The target is ribosome-binding factor A from an unclassified Candidatus Aminicenantes.

Target sequence: MESGRRPKRVANLIKEALGPILVREFQGGGSGLITVTRVEMTADLQTARVYLSFFGGVPEQEVFELIEQRTGYLRKCIASEVKLKYNPHLIFVRDPAPEYERRLDRLMEHLKDEDK

Starting nanobody, numbered sequentially along the chain: QVQLQESGGGLVQAGGSLRLSCAASGGTISDYGTGWFRQAPGKEREFVAASFWRLEVTYYADSVRGRFTISRDNAKNTVYLEMNSLKPEDTAVYYCAATTRGPLGYNSTENYDFWGQGTQVTVSS

Predicted complex (target, then binder):
């Protein structure tokens, strides 16, 4: 049983679709950014864990709560925009150390060490 | 491009009520975030209420919470602002606004791309 292949394909489809949906539906005219950093599927493909990161002064708690309250709507948006055999339930998780910030933090630490 | 037309303004006694309407044409109001702003003489345009219909989320300025209600009628493609317990400080030109953007700028005029011409509300003491 190849447990990781089909869930990974579905996770990638959801990630690629959901990013633009979140920007379109939630992001305003300000400088903040909402991104989907990763998606993890259950083996039965019925649940997607969606990791979110926030940049540029987005009020993270307020935005995250709004997104959680609208999981049913977001699930419908995915169903209308992505051709999936089964439309998974969405669970949103905040990513406290998004890839960008981790990379920037490591770079800043590197520059700090080099100054010494 | 959606076009917005406000109506229902007028003169009312303090403690009274008014219902403003914002009729939309050239677009379906449910596809937009819609809001009400107001501008008193000599002041900046300020946020009153907004609703993002697809998300089913609604926001109110603290000064109007509990007194004003934003709503819509999809069949008439119209947004309403029901104003109760009116005070003299509610006197202003009220503007209907719409945006294709999300709610993360709901209280900022820059978030809204489409505006009505405004309707005057005057609350006498």
């Amino acid at each position: 049983m190849e447990s990781g292949r089909r869930p990974k394909r579905v996770a990638n489809l959801i990630k690629e679709a959901l990013g633009p949906i979140l920007v379109r539906e939630f992001q305003g005219g300000g400088s903040g950014l909402i991104t989907v950093t990763r998606v993890e599927m259950t083996a039965d493909l019925q649940t997607a864990r969606v990791y979110l990161s926030f940049f540029g002064g987005v009020p993270e708690q307020e935005v995250f709560e709004l997104i959680e309250q609208r999981t049913g709507y977001l699930r419908k948006c995915i169903a209308s925009e992505v051709k999936l055999k089964y439309n998974p339930h969405l669970i949103f998780v905040r990513d406290p150390a998004p890839e960008y910030e981790r990379r920037l933090d490591r770079l800043m630490e590197h520059l700090k060490d080099e100054d010494k | 491009q959606v076009q917005l037309q406000e109506s229902g303004g007028g003169l009312v006694q303090a403690g009274g009520s008014l219902r403003l309407s914002c009729a939309a044409s050239g677009g379906t109001i449910s596809d937009y975030g819609t809001g009400w702003f107001r501008q008193a003489p000599g002041k900046e345009r300020e946020f009153v209420a907004a609703s993002f219909w697809r998300l089913e989320v609604t926001y109110y300025a603290d000064s109007v919470r509990g007194r004003f209600t934003i709503s819509r009628d999809n069949a008439k493609n119209t947004v309403y602002l029901e104003m109760n317990s009116l005070k003299p400080e509610d006197t202003a030109v009220y503007y209907c606004a719409a945006t294709t953007r999300g709610p993360l700028g709901y209280n900022s005029t820059e978030n809204y791309d489409f505006w009505g011409q405004g309707t005057q509300v005057t609350v006498s003491s």

Every structure and binding effect we'll see is computed rather than measured.

## Candidate 1: Leu55Met

I'd call Leu55Met a predicted loser for binding. The binder's Leu55, in CDR2, rests against the target's helical Glu25, Phe26 and Tyr73, and its backbone hydrogen-bonds to Arg70. Methionine is also hydrophobic, yet no reliable complex emerges, and the contacts don't tell us why.

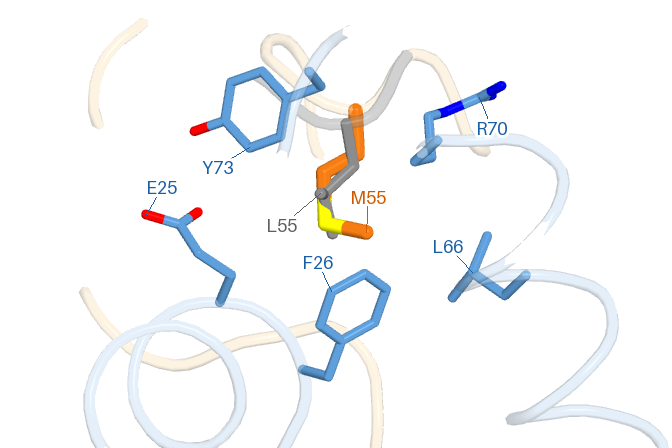
Leu55Met near the target's Glu25, Phe26, Leu66, Arg70 and Tyr73, with the old side chain gray, the new one orange and target residues blue. These views use one predicted model apiece and draw its polar contacts as dashes; the text follows the consensus of the predictions, so the two can differ.

## Candidate 2: Pro103Asp

With Pro103Asp, predicted binding is weaker than the current lead's. The binder's Pro103, in CDR3, lies against the target's Phe26, while the aspartate variant has no dependable placement. A negative charge probably suits that aromatic surface poorly.

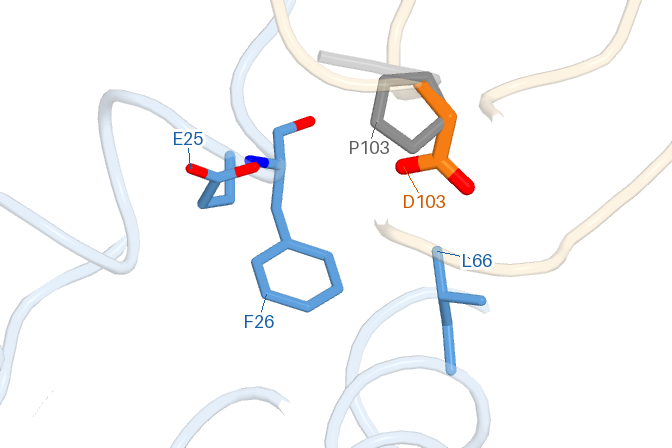
Pro103Asp laid onto the earlier pose, beside the target's Glu25, Phe26 and Leu66.

## Candidate 3: Pro103Ile + Leu104Phe

The Pro103Ile + Leu104Phe variant is expected to associate more readily, and becomes the current lead. Unlike proline, isoleucine has a backbone NH to donate. The binder's Ile103 forms backbone hydrogen bonds with the target's Glu25 and Phe26, and reaches Leu66.

Next door, Phe104 keeps leucine's backbone bond to the target's Phe26, adds a bond to Gly28, and trades Gln27 and Ile34 contacts for Pro59 and Glu62. The closer backbone pairing may help, but we can't credit either substitution alone.

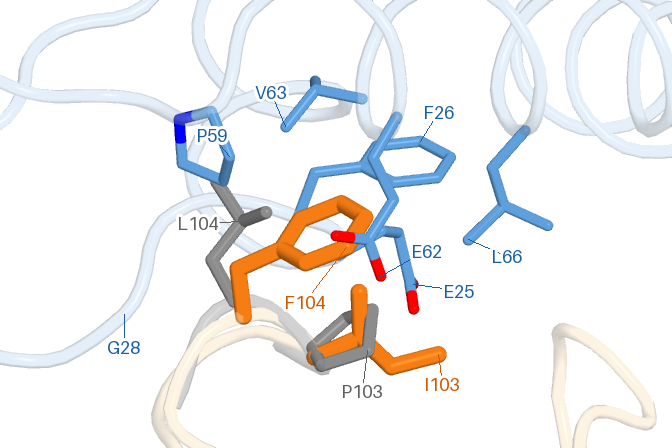
Pro103Ile + Leu104Phe among the target's Glu25, Phe26, Gly28, Pro59, Glu62, Val63 and Leu66.

## Candidate 4: Arg54Lys

Arg54Lys looks like a heavy loser for predicted binding. The binder's Arg54, in CDR2, forms a salt bridge with the target's Glu25 and hydrogen-bonds to Tyr73, despite the like-charged Arg24 nearby. Lysine keeps the charge but yields no trustworthy pose, suggesting that arginine's broad, flat guanidinium group matters.

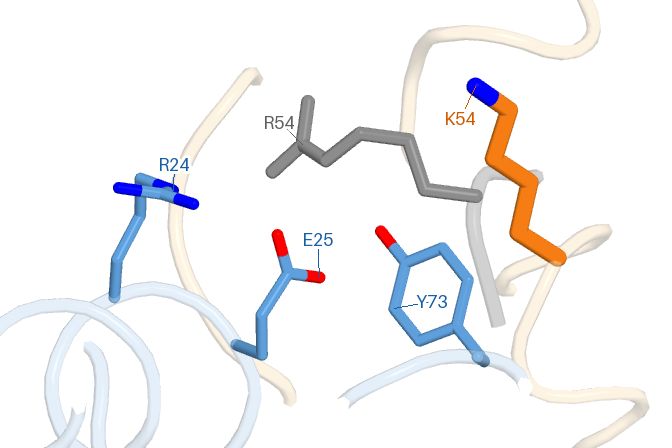
Arg54Lys near the target's Arg24, Glu25 and Tyr73.

## Candidate 5: Leu55Met

We evaluate Leu55Met again, now alongside Ile103 and Phe104. Predicted binding is much stronger, and this becomes the current lead. Met55 gives up the backbone bond to the target's Arg70, but adds Leu66 to its contacts with Glu25, Phe26, Arg70 and Tyr73.

The binder's Glu56 gains a salt bridge to the target's Arg70, while Ile103 lets go of Leu66 and Arg101 leaves Gly29. Given candidate 1, methionine's flexible reach seems to pay only with suitable CDR3 residues.

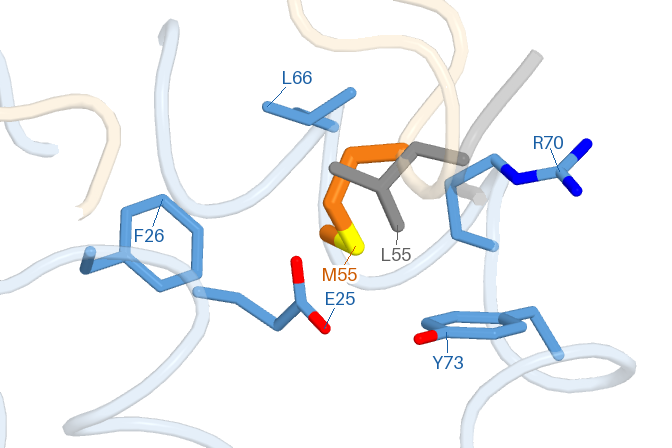
Leu55Met among the target's Glu25, Phe26, Leu66, Arg70 and Tyr73.

## Candidate 6: Asn111Arg

The Asn111Arg variant is modelled to associate far less readily than the current lead. The binder's Asn111, in CDR3, hydrogen-bonds to the backbone of the target's Gly29. Arginine bonds to Gln27's backbone instead, and the binder's Phe104 shifts from Gly32 toward Ile34 and Val63. The short amide may hold this glycine-rich loop in a way a long side chain can't.

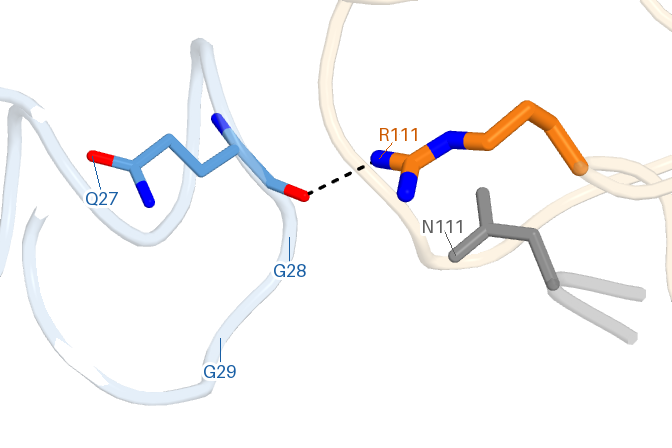
Asn111Arg beside the target's Gln27, Gly28 and Gly29.

## Candidate 7: Gly102Asp

I'd expect Gly102Asp to be a major loser for binding. The binder's Gly102, in CDR3, pairs backbone to backbone with the target's Gln27. With aspartate, the model can't settle on a complex. Such a close approach may leave little room for a side chain.

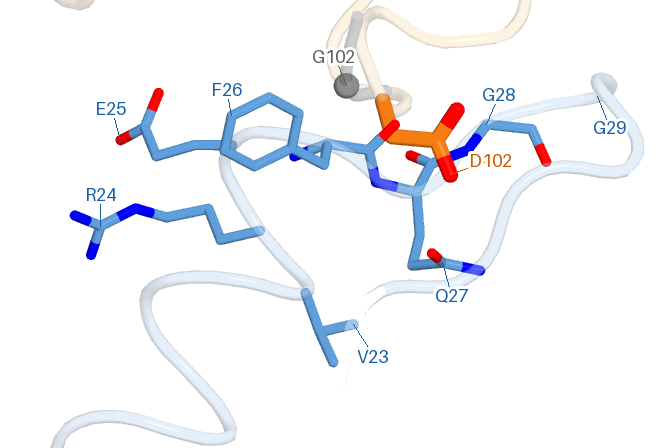
Gly102Asp laid onto the earlier pose, along the target's Val23 through Gly29.

## Candidate 8: Arg54Gln + Gly102Lys

For Arg54Gln + Gly102Lys, computed binding is far weaker, with no reliable pose. Glutamine can't supply the binder's salt bridge to the target's Glu25, and lysine adds bulk where glycine met Gln27. Either could be responsible.

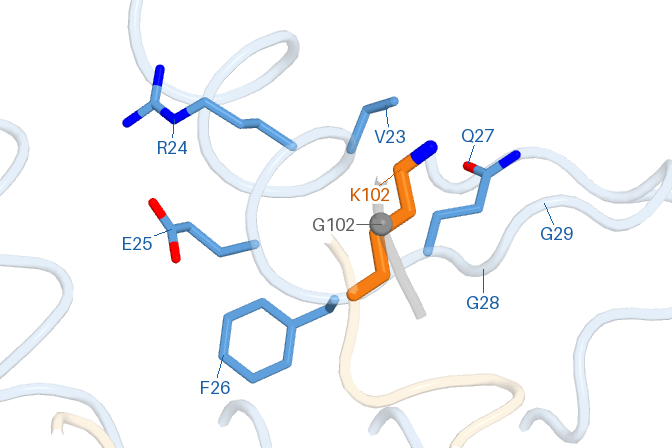
The Gly102Lys substitution along the target's Val23 through Gly29.

## Candidate 9: Asn111Val

The Asn111Val variant is predicted to associate much less readily. Valine's side chain can't hydrogen-bond, and it only grazes the target's Gly29. The binder's Glu56 also loses some contact with the target's Arg70. Being compact is apparently not enough at position 111.

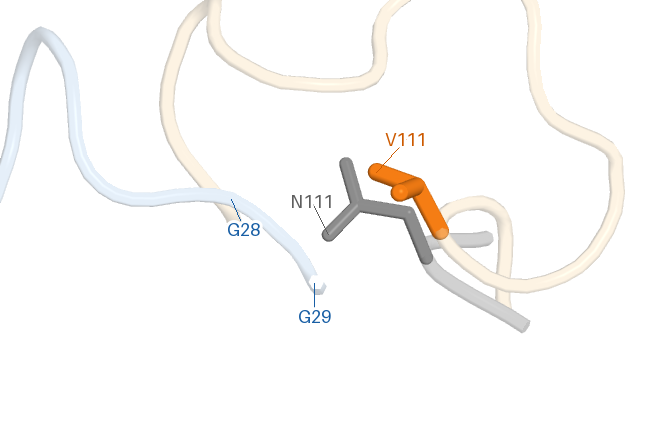
Asn111Val beside the target's Gly28 and Gly29.

## Candidate 10: Arg54Phe + Gly102Ala

Arg54Phe + Gly102Ala is, by prediction, a big loser for binding, and its placement is uncertain. Phenylalanine offers a flat face to the target's Tyr73 but no charge for Glu25. Alanine adds just a methyl group near the target's Gln27, though this pairing can't tell us whether that alone is tolerated.

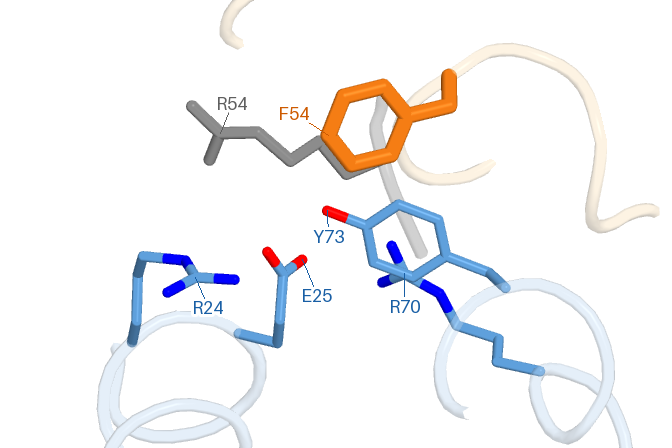
The Arg54Phe substitution near the target's Arg24, Glu25, Arg70 and Tyr73.

## Candidate 11: Arg54Val + Gly102Gln

Next we evaluate Arg54Val + Gly102Gln, and expected binding drops sharply. No convincing complex forms. Valine has neither arginine's reach nor its charge for the target's Glu25, and glutamine may crowd the backbone pairing with Gln27. Again, the effects are inseparable.

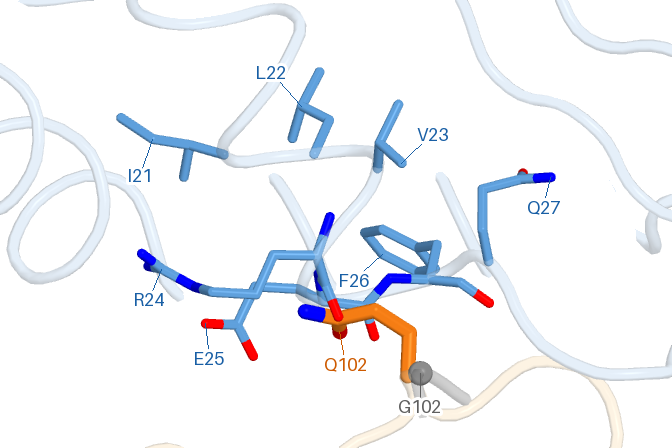
The Gly102Gln substitution laid onto the earlier pose, along the target's Ile21 through Gln27.

## Candidate 12: Met55Asn

The Met55Asn variant is computed to associate far less readily, and lacks a dependable pose. The binder's Met55 nestles among the target's Phe26, Leu66 and Tyr73. Asparagine is shorter and polar, so it probably leaves that hydrophobic patch poorly covered.

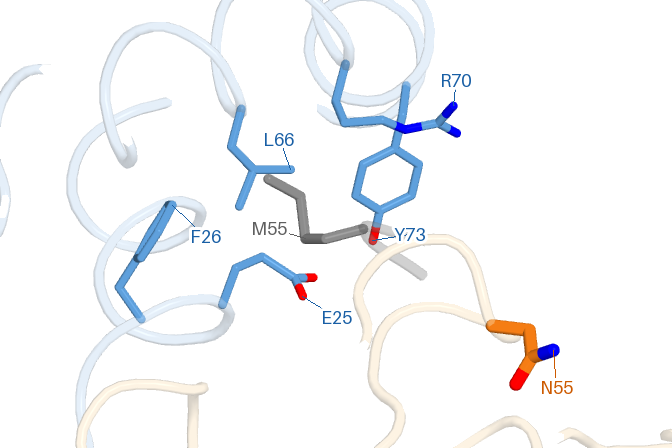
Met55Asn laid onto the earlier pose, among the target's Glu25, Phe26, Leu66, Arg70 and Tyr73.

## Candidate 13: Arg54Lys

I'd call Arg54Lys, now with Met55 beside it, a large predicted loss for binding. This time we have a pose to inspect. Lysine still touches the target's Tyr73 but loses the Glu25 salt bridge. The binder's Glu56 loses its bridge to Arg70 too, and Met55 slips off Leu66. Arginine seems to help seat the whole CDR2 loop.

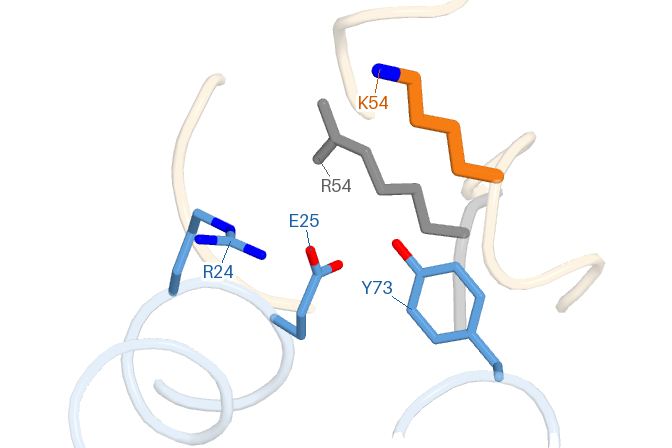
Arg54Lys beside the target's Arg24, Glu25 and Tyr73.

## Candidate 14: Arg54Lys + Phe104Leu

With Arg54Lys + Phe104Leu, modelled binding is weaker than the current lead's. Lysine again misses the target's Glu25. Leucine keeps the backbone bond to Phe26 but not to Gly28, and swaps Gln27, Gly32, Leu33 and Val58 contacts for Ser31 and Val63. The drop is milder than with lysine alone, hinting that leucine helps in this setting.

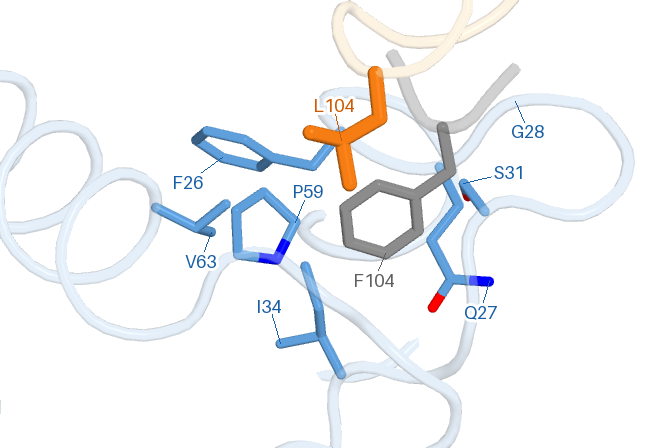
The Phe104Leu substitution near the target's Phe26, Gln27, Gly28, Ser31, Ile34, Pro59 and Val63.

## Candidate 15: Phe104Val + Asn111Lys

The Phe104Val + Asn111Lys variant is expected to associate less readily. Valine keeps the backbone bond to the target's Phe26 but covers less surface, touching just Phe26 and Pro59. Lysine loses the bond to Gly29 and merely brushes Gly28. Both losses could contribute.

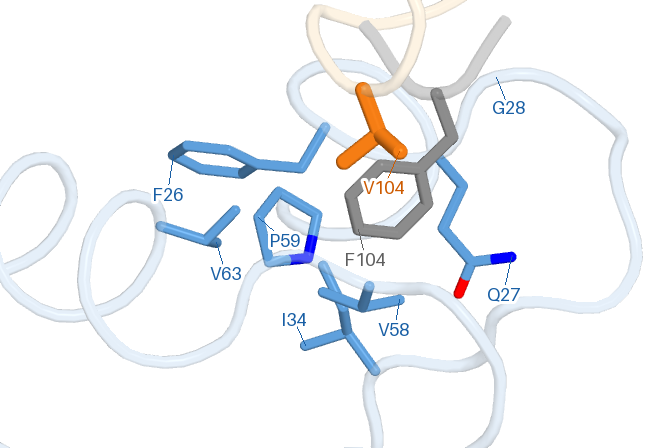
The Phe104Val substitution near the target's Phe26, Gln27, Gly28, Ile34, Val58, Pro59 and Val63.

## Candidate 16: Gly105Gln

Gly105Gln comes out as a heavy loser for predicted binding, with no settled pose. The binder's Gly105, in CDR3, hardly meets the target's Gly30, so lost contacts don't explain this. Perhaps the loop needs glycine's backbone freedom.

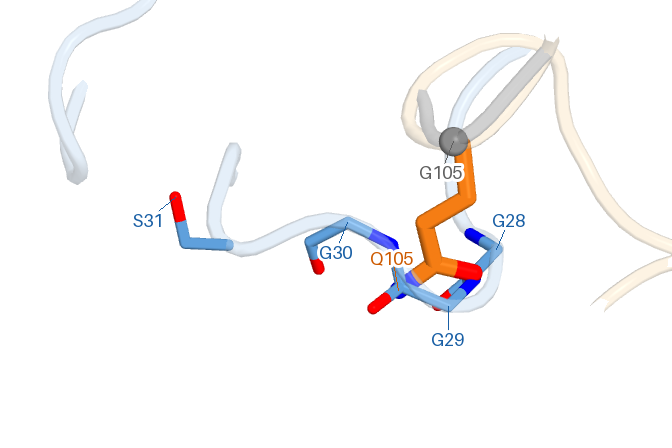
Gly105Gln laid onto the earlier pose, beside the target's Gly28 through Ser31.

## Candidate 17: Asn111Gly

On evaluating Asn111Gly, we find much weaker computed binding. The hydrogen bond to the target's Gly29 disappears, and glycine makes no lasting contact. Since removing the side chain also hurts, the earlier losses here probably reflect a missing bond more than crowding.

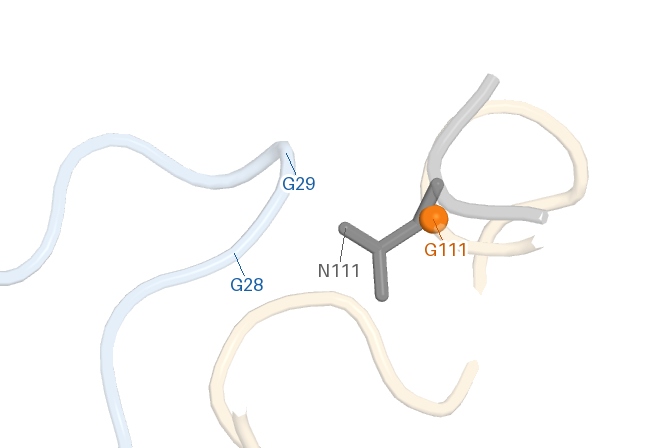
Asn111Gly beside the target's Gly28 and Gly29.

## Candidate 18: Val57Trp + Phe104Leu

The Val57Trp + Phe104Leu variant is predicted to associate more readily, and becomes the current lead. In CDR2, tryptophan meets the target's Leu66 as valine did, but offers a broader hydrophobic face. Leu104 gives up the Gly28 bond, keeps the Phe26 bond, and lies against Phe26, Ser31, Val58 and Pro59. Neither substitution is tested alone on the preceding lead, so the credit stays with the pair.

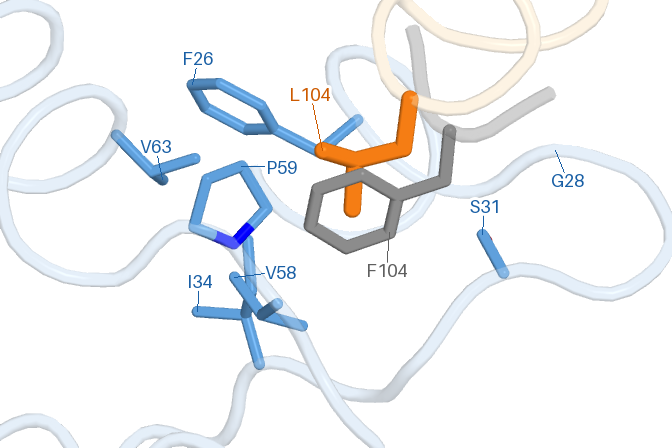
The Phe104Leu substitution near the target's Phe26, Gly28, Ser31, Ile34, Val58, Pro59 and Val63.

## What this target wants

Candidate 18 is the best overall, with a confidently modelled interface and far stronger predicted binding than the start. It carries Leu55Met + Val57Trp + Pro103Ile, with position 104 back to leucine.

Final sequence: QVQLQESGGGLVQAGGSLRLSCAASGGTISDYGTGWFRQAPGKEREFVAASFWRMEWTYYADSVRGRFTISRDNAKNTVYLEMNSLKPEDTAVYYCAATTRGILGYNSTENYDFWGQGTQVTVSS

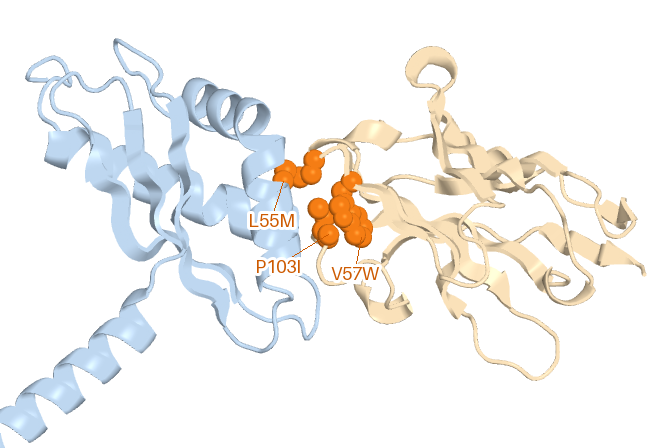
The whole final complex, with the target pale blue, the binder pale orange and side chains that differ from the start as orange spheres.

In the binder's CDR2, the predictions favor Arg54 against the target's Glu25 and Tyr73, with Glu56 retained opposite Arg70. They favor hydrophobic cover for the target's helices: Met55 over Phe26, Leu66 and Tyr73, given a suitable CDR3, and Trp57 at Leu66, in combination with Leu104.

In CDR3, they favor backbone pairing with the target's Glu25 through Gln27, using Gly102, a hydrophobic Ile103, and leucine or phenylalanine at 104. They also favor keeping Gly105, and Asn111 with its short amide bonded to the target's Gly29.

They argue against replacing the binder's Arg54, even with lysine, and against asparagine at 55, aspartate at 103, added bulk at 102 or 105, and any tested replacement for Asn111. And as methionine at 55 shows, a substitution disfavored in one setting can be favored once the neighboring loop changes.